# Side-chain changes in a minibinder against a C-terminal sorting domain

The surface covered by the binder consisted of β-strands and an adjoining loop on a secretion system C-terminal sorting domain-containing protein from the Bacteroidota/Chlorobiota group. The binder itself was a helical miniprotein of 88 residues.

Target sequence: MISSKHRNNQPEIPEKFSLKQNYPNPFNPITLIQFDIPKSGMVKLYIFDVTGRMIDVLVNEELSVGTYEYSFNAGELPSGVYFYKLESDGQKITKKMVLNK

Starting binder sequence: NKLSLRERAERIKRRIRELIAKSKNPEEIERLREVLEKIAEKRYREALEELVFVHLDFGDKDLAESFREIFKMFYALAKEQEEEERRQ

Co-folded model of the target and the binder:
């Protein structure tokens, strides 16, 4: 694992499934994505480009209840709009981020 | 066969109207109508971004092939428009 921070703030149990806007945004080339998991289970976090093509999978594993932070490194990707989508327990949230190289 | 920007935009609008006709989600319908408005204003990059967002948020497996076709046509249209703007 490089640059990713996987923290579970267990004592602060989130009440709802949530996905925060990445920070920084716009970003170059690294940004942080935070989300809350209120119910243990399989979690998936995908990155898509502007044509809806999946270009990366940041998370694809079982996570316990908690708040998480993952880094995304856009590296060699061209400047532009990208999307990140969080899925867990039949729920999903999508947000948009802007890469400014 | 070579289609004009206008003809391609009309094909895209027709496909989006088909998506609207099939949708049972009022929020999805409203978002798709906003895409149509952006196309009418020739804001193709913005319209494409909104359509991708709608697909990712509402995703209907029965419509997946239609979305893929639309994305390809839309991306080409937006790129050609941007090339023409750079020539000016």
């Amino acid at each position: 694992m490089i640059s990713s921070k996987h923290r579970n703030n267990q004592p602060e149990i989130p009440e709802k499934f949530s996905l925060k806007q990445n920070y920084p945004n716009p970003f170059n080339p690294i940004t942080l994505i935070q989300f809350d998991i209120p119910k243990s289970g399989m979690v998936k976090l995908y990155i898509f480009d502007v044509t809806g093509r999946m270009i990366d999978v940041l998370v694809n594993e079982e996570l316990s209840v908690g708040t998480y932070e993952y880094s995304f490194n856009a590296g060699e990707l061209p400047s532009g709009v990208y999307f990140y989508k969080l899925e867990s327990d039949g729920q999903k949230i999508t947000k948009k981020m802007v890469l400014n190289k | 066969n070579k289609l004009s920007l206008r003809e391609r935009a009309e094909r895209i609008k027709r496909r989006i109207r088909e998506l609207i006709a099939k949708s049972k989600n009022p929020e999805e319908i409203e978002r798709l109508r906003e895409v149509l408005e952006k196309i009418a204003e020739k804001r193709y990059r913005e319209a494409l971004e909104e359509l991708v967002f709608v697909h990712l948020d509402f995703g209907d497996k029965d419509l997946a092939e239609s979305f893929r076709e639309i994305f390809k046509m839309f991306y080409a249209l937006a790129k050609e428009q941007e090339e023409e703007e750079r020539r000016q």

All structures, and all effects on binding, were computed rather than measured. Each trial altered the best design so far, termed the baseline, and was compared with it.

## 1. E49D+L56I

E49D+L56I was a predicted loss for binding. Both changes lay in binder helix 3, one shortening an acidic side chain and the other moving a hydrophobic branch closer to the backbone. Neither the starting design nor the variant could be placed reliably on the target, so contacts offered no explanation. The pair was discarded.

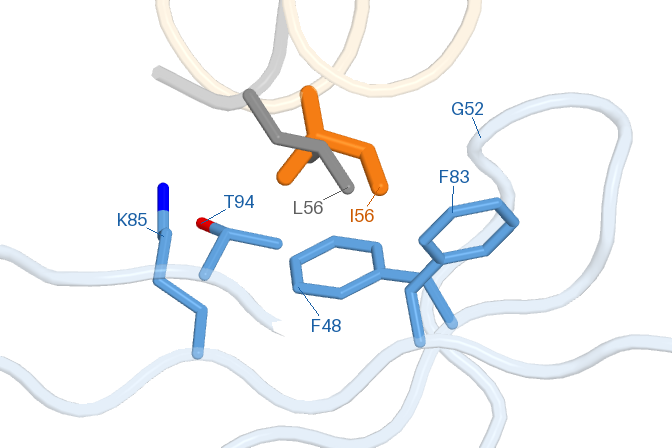
Binder change L56I with target F48, G52, F83, K85 and T94, showing the old side chain in gray, the new one in orange and target residues in blue. In every panel, a dashed line is a polar contact in that particular model; the discussion ignores those that don't recur across predictions.

## 2. F53R+F58Y

With F53R+F58Y, the binder was expected to bind less avidly. One phenylalanine of helix 3 gave way to a positively charged residue, and another acquired a hydroxyl group. The binding mode remained uncertain, leaving the cause unresolved, and the starting design stayed as the baseline.

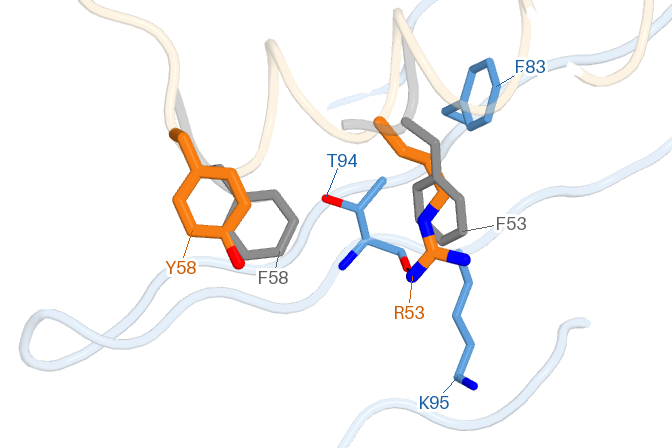
Binder changes F53R+F58Y with target F83, T94 and K95.

## 3. F53T+F71L

F53T+F71L, compared with the baseline, was predicted to enhance affinity. A well-defined complex emerged, with binder T53 in helix 3 resting against target F83 and binder L71 in helix 4 against target T51. Smaller side chains may have let the helices settle onto the surface, although the two contributions could not be separated. Both changes were carried forward.

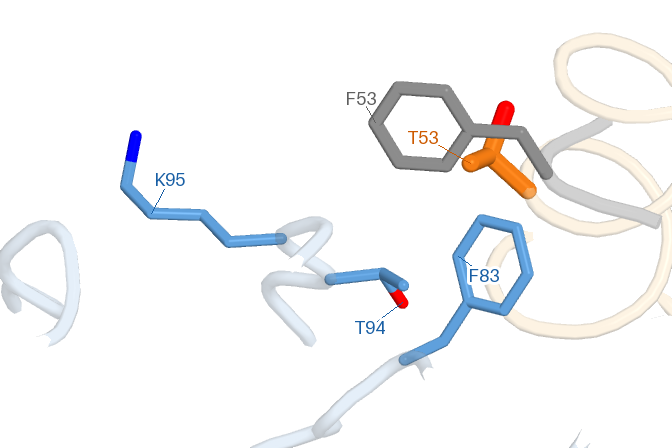
Binder change F53T with target F83, T94 and K95.

## 4. G59D

As a result of G59D, predicted affinity decreased. Binder G59, in the loop after helix 3, had only grazed target K92, and with aspartate there the complex was no longer modelled with confidence. This baseline may have depended on the small size or flexibility of glycine, which was retained.

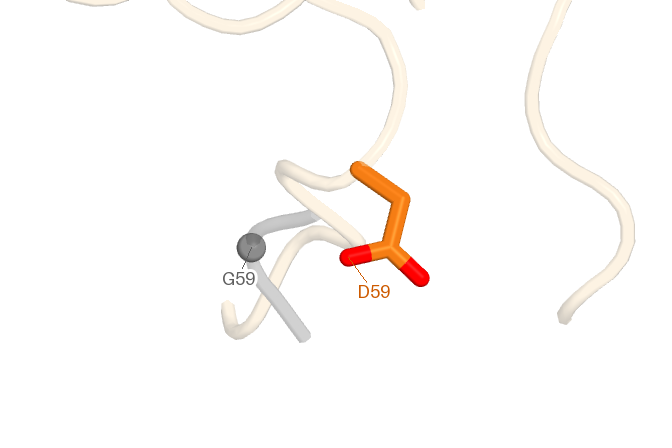
Binder change G59D, with the variant laid onto the earlier design's pose.

## 5. L48V+L56R

The binder was changed by L48V+L56R, and what followed was a severe impairment of predicted binding. In helix 3, binder L48 had brushed target V50, while binder L56 had packed against target F48, F83 and T94 and made a backbone hydrogen bond to target K85. The variant had no dependable placement and was rejected. Forcing a charge into an aromatic patch was a plausible cause, although L48V may have contributed.

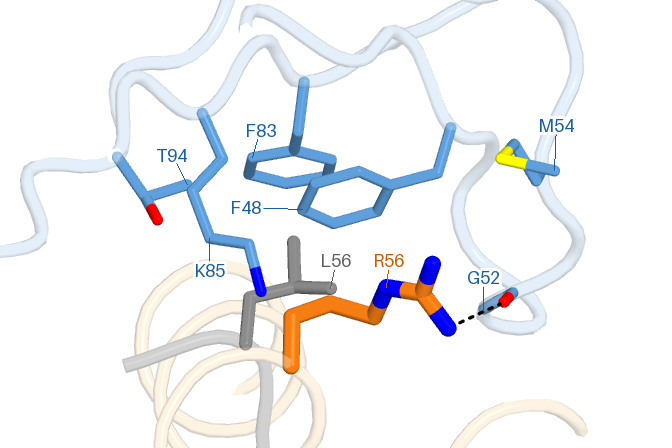
Binder change L56R with target F48, G52, M54, F83, K85 and T94.

## 6. T53F+H55F

T53F+H55F was a large predicted gain for binding. Whereas threonine had reached only target F83, the restored phenylalanine at binder position 53 also covered target T94, K95 and K96. Binder H55 had lacked a stable partner, but F55 lay against target G52. Elsewhere, binder L48 closed onto target V50, and binder R68 gained a hydrogen bond to the backbone of target T51.

The two rings probably let helix 3 bury more surface across the strands and the loop, and both entered the baseline. The result also suggested, without proving, that F71L had been the useful change in trial 3.

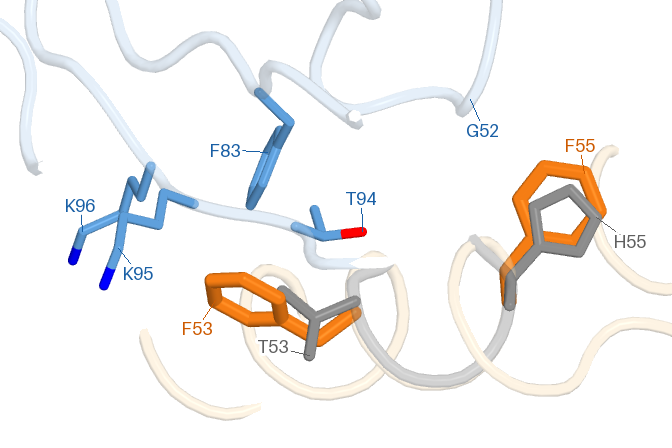
Binder changes T53F+H55F with target G52, F83, T94, K95 and K96.

## 7. R68S

With R68S, the binder was predicted to hold the target less tightly. From helix 4, arginine had hydrogen-bonded to the backbone of target T51 and G52 and leaned on target R53. Serine, presumably too short to span the gap, made no lasting contact, and binder L48 also lost its packing against target V50. Arginine was kept.

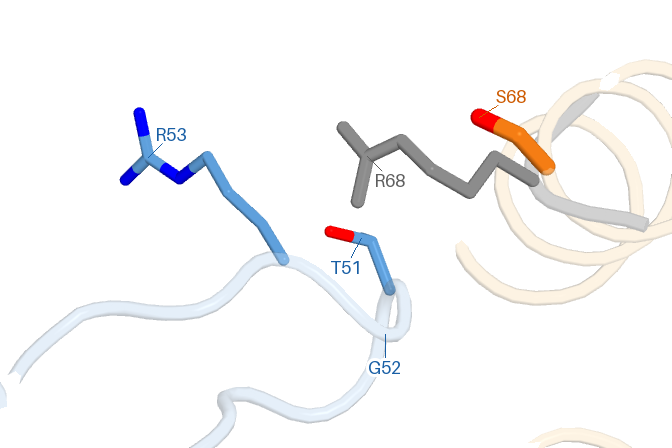
Binder change R68S with target T51, G52 and R53.

## 8. F55M+L56T

Relative to the baseline, F55M+L56T was predicted to reduce affinity sharply. The pair replaced both the ring lying on target G52 and the leucine seated against target F48, F83 and T94, and no reliable complex remained. A short, polar threonine seemed poorly suited to that patch, but loss of the ring could also have mattered. Neither change was adopted.

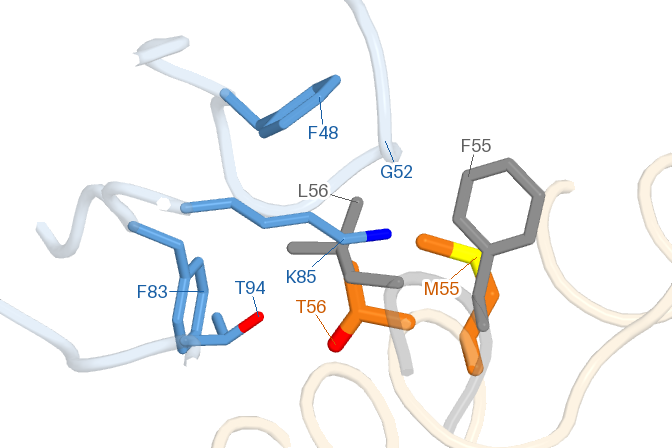
Binder changes F55M+L56T with target F48, G52, F83, K85 and T94.

## 9. R68L

R68L led to a decrease in computed affinity. Leucine touched target G52 but reproduced neither the hydrogen bonds of arginine to the target loop nor its contact with target R53. Together with R68S, this suggested that the baseline benefited from a side chain combining reach with hydrogen-bond donors. Arginine again stayed.

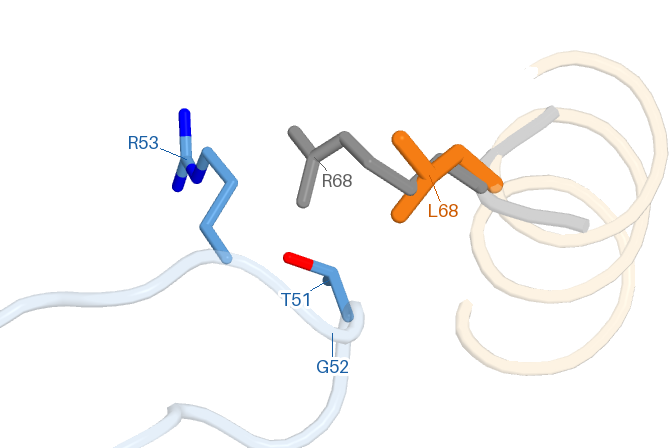
Binder change R68L with target T51, G52 and R53.

## 10. K2N+V52A

The binder received K2N+V52A, and the modelled consequence was enhanced binding. Binder position 2, in the N-terminal loop, had no steady contact in either form. In helix 3, A52 kept the contacts of valine with target V50 and F83, so a closer fit of the smaller residue was a possible, though untested, explanation.

The pair was carried forward even though binder F55 lost its packing on target G52 and binder R68 lost its hydrogen bonds to the target loop.

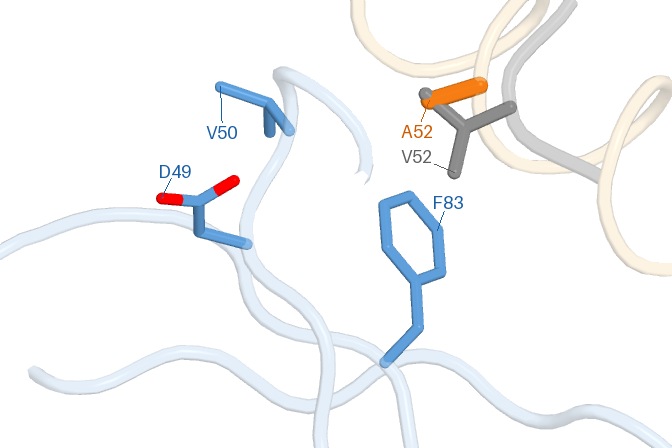
Binder change V52A with target D49, V50 and F83.

## 11. E49Q+Y75F

E49Q+Y75F was a large loss for predicted binding. In helix 3, binder Q49 stayed against target V81 and added a hydrogen bond to target K96. In helix 4, binder F75 covered target V50 and T51 as tyrosine had. The contacts therefore did not explain the loss, although removal of the negative charge or the hydroxyl may have been costly. The baseline stood.

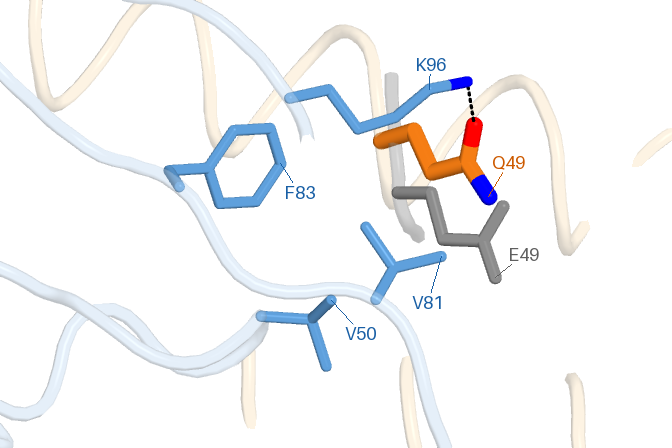
Binder change E49Q with target V50, V81, F83 and K96.

## 12. G59D

With G59D, the binder was expected to bind more avidly. Glycine had made a backbone hydrogen bond to target K92, whereas aspartate packed against that lysine and formed salt bridges with both it and target K85, apparently outweighing repulsion from nearby target E87. Binder E49 also gained a salt bridge to target K96, binder F55 returned to target G52, and binder D57 settled against target T94. In exchange, binder F53 released target K95 and binder L56 released target T94.

The change was adopted. Its opposite outcome in trial 4 suggested that the intervening changes had positioned the binder loop to use the charge.

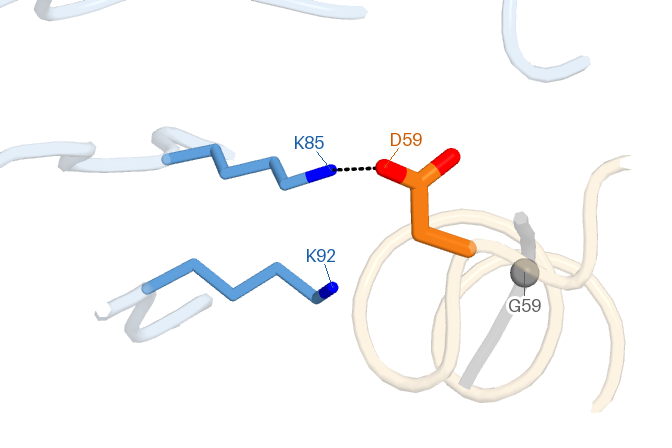
Binder change G59D with target K85 and K92.

## 13. I29K+S66G

I29K+S66G was predicted to preserve roughly the affinity of the baseline. Binder positions 29 in helix 2 and 66 in helix 4 had no persistent contact with the target before or after, consistent with the lack of effect. The pair was not retained.

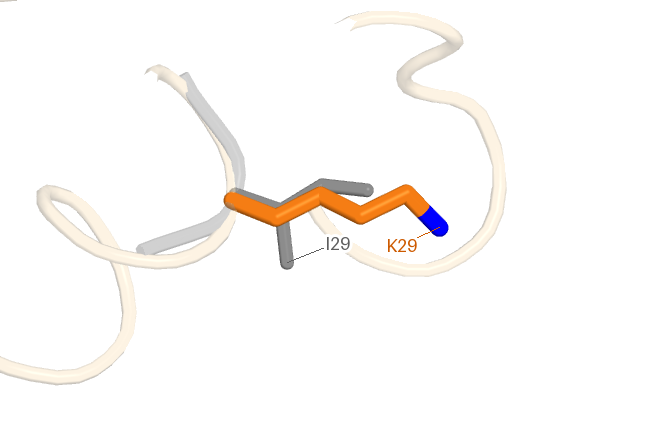
Binder change I29K, with no target residue close enough to be drawn.

## 14. K38L+K72E

After K38L+K72E, computed affinity held. Binder position 38 in helix 2 stayed off the interface, while E72 in helix 4 formed a salt bridge with target R53 where lysine had lacked a regular partner. The cost of removing water from the charges may have offset their attraction. The baseline was unchanged.

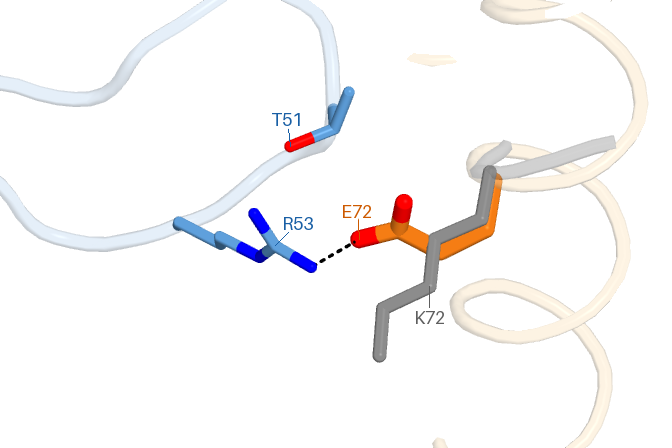
Binder change K72E with target T51 and R53.

## 15. I29K

The binder was changed by I29K alone, with no net effect on predicted binding. Neither side chain at this helix 2 position engaged the target. A hydrogen bond between binder D57 and target T94 disappeared without evident cost, suggesting that it contributed little by itself. The change was set aside.

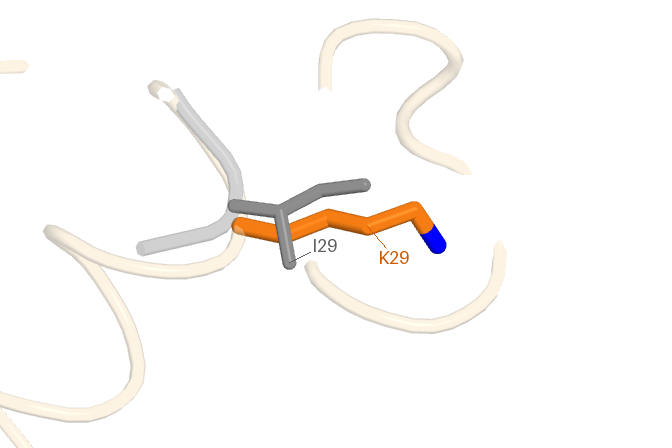
Binder change I29K, with no target residue within drawing range.

## 16. F58N

F58N was a major predicted loss for binding. Both residues only skimmed target K92, but their neighbours were disturbed: binder D57 lost its packing and hydrogen bond with target T94, and binder D59 lost its salt bridge to target K85. Renewed contacts of binder L56 with target T94 and of binder R68 with the backbone of target G52 did not compensate. The phenylalanine, which was kept, may have braced the end of helix 3 and the following loop.

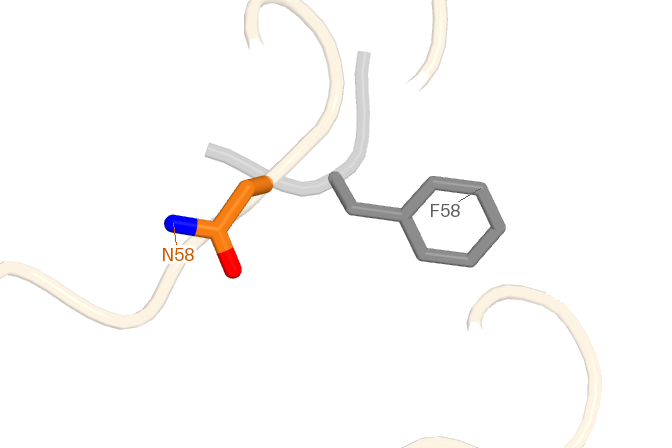
Binder change F58N, with no target residue near enough to be shown.

## 17. N1S

With N1S, the binder was expected to bind much as before. Its first residue lay in a loop and made no sustained contact with the target as either asparagine or serine. The change was not carried forward.

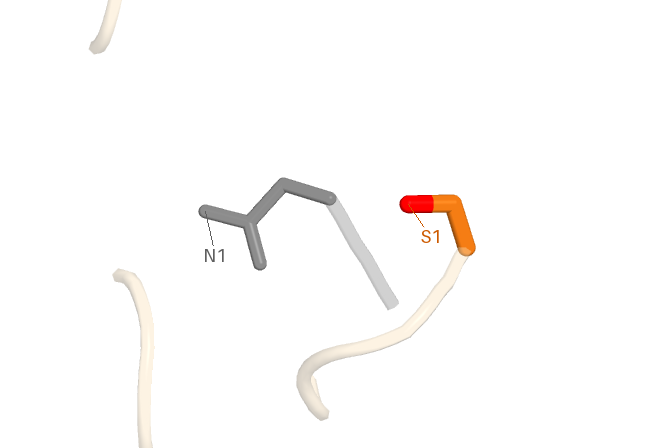
Binder change N1S, with the old binder laid onto the new pose.

## 18. L56Q+L71A

L56Q+L71A, compared with the baseline, was predicted to reduce affinity greatly. Binder L56 had covered target F48 and F83, and binder L71 had rested on target T51. Making one polar and shortening the other probably weakened the packing of helices 3 and 4 together. The variant could not be positioned with confidence and was discarded.

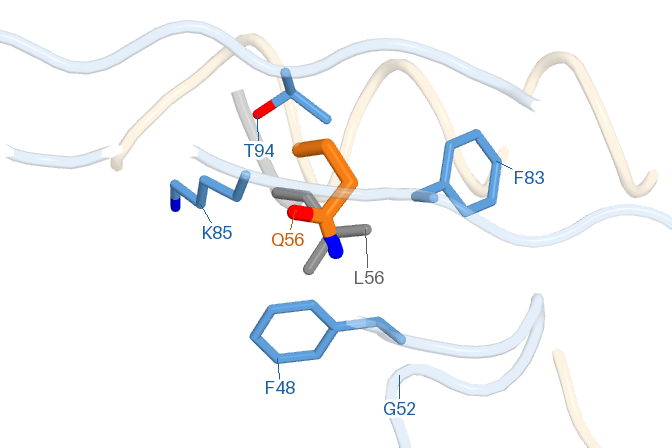
Binder change L56Q with target F48, G52, F83, K85 and T94.

## 19. E49F+F53P

As a result of E49F+F53P, modelled affinity fell steeply. Binder F49 touched target V50 as well as V81 but forfeited the salt bridge to target K96, while binder P53 kept target F83 and lost T94. Binder L48 and A52 both left target V50, and binder D57 no longer packed against target T94, although binder K72 now met target T51. Proline, which lacks the amide hydrogen needed within a helix, may have distorted helix 3 and compounded the loss of charge. The pair was rejected.

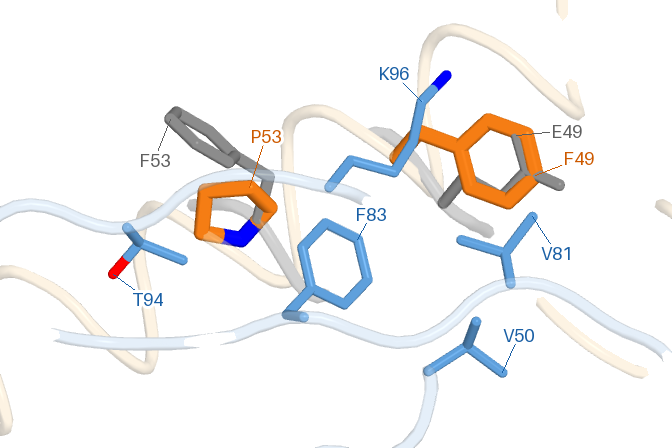
Binder changes E49F+F53P with target V50, V81, F83, T94 and K96.

## The final design and the preferences of the target

The best design was that of trial 12, which was predicted to bind far better than the starting design and differed from it by K2N+V52A+H55F+G59D+F71L.

Final binder sequence: NNLSLRERAERIKRRIRELIAKSKNPEEIERLREVLEKIAEKRYREALEELAFVFLDFDDKDLAESFREILKMFYALAKEQEEEERRQ

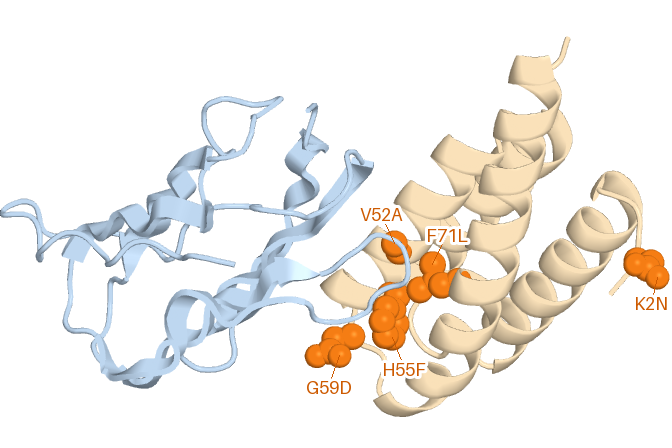
The whole final complex, with the target in pale blue, the binder in pale orange and the side chains that differ from the start as orange spheres.

The predictions favored a hydrophobic face on binder helix 3, with L56 against target F48 and F83, an aromatic F53 against target F83 and T94, and a small A52 against target V50 and F83. Binder L48, F55, L71 and Y75 covered the target loop from V50 to G52 with leucine and aromatic side chains. At the margins, acidic residues were favored opposite lysines: binder E49 paired with target K96, and binder D59 with target K85 and K92, although this aspartate helped only after other changes were in place. Binder D57 added contact with target T94.

The predictions also favored keeping binder F58 despite its minimal contact, and R68 over serine or leucine, at least while it bonded to the target loop. Changes confined to positions off the interface offered no predicted benefit. The features to avoid, judged mostly from paired changes, were a polar or charged residue at binder position 56, proline within helix 3, loss of the acid at position 49 and a small polar residue at position 58.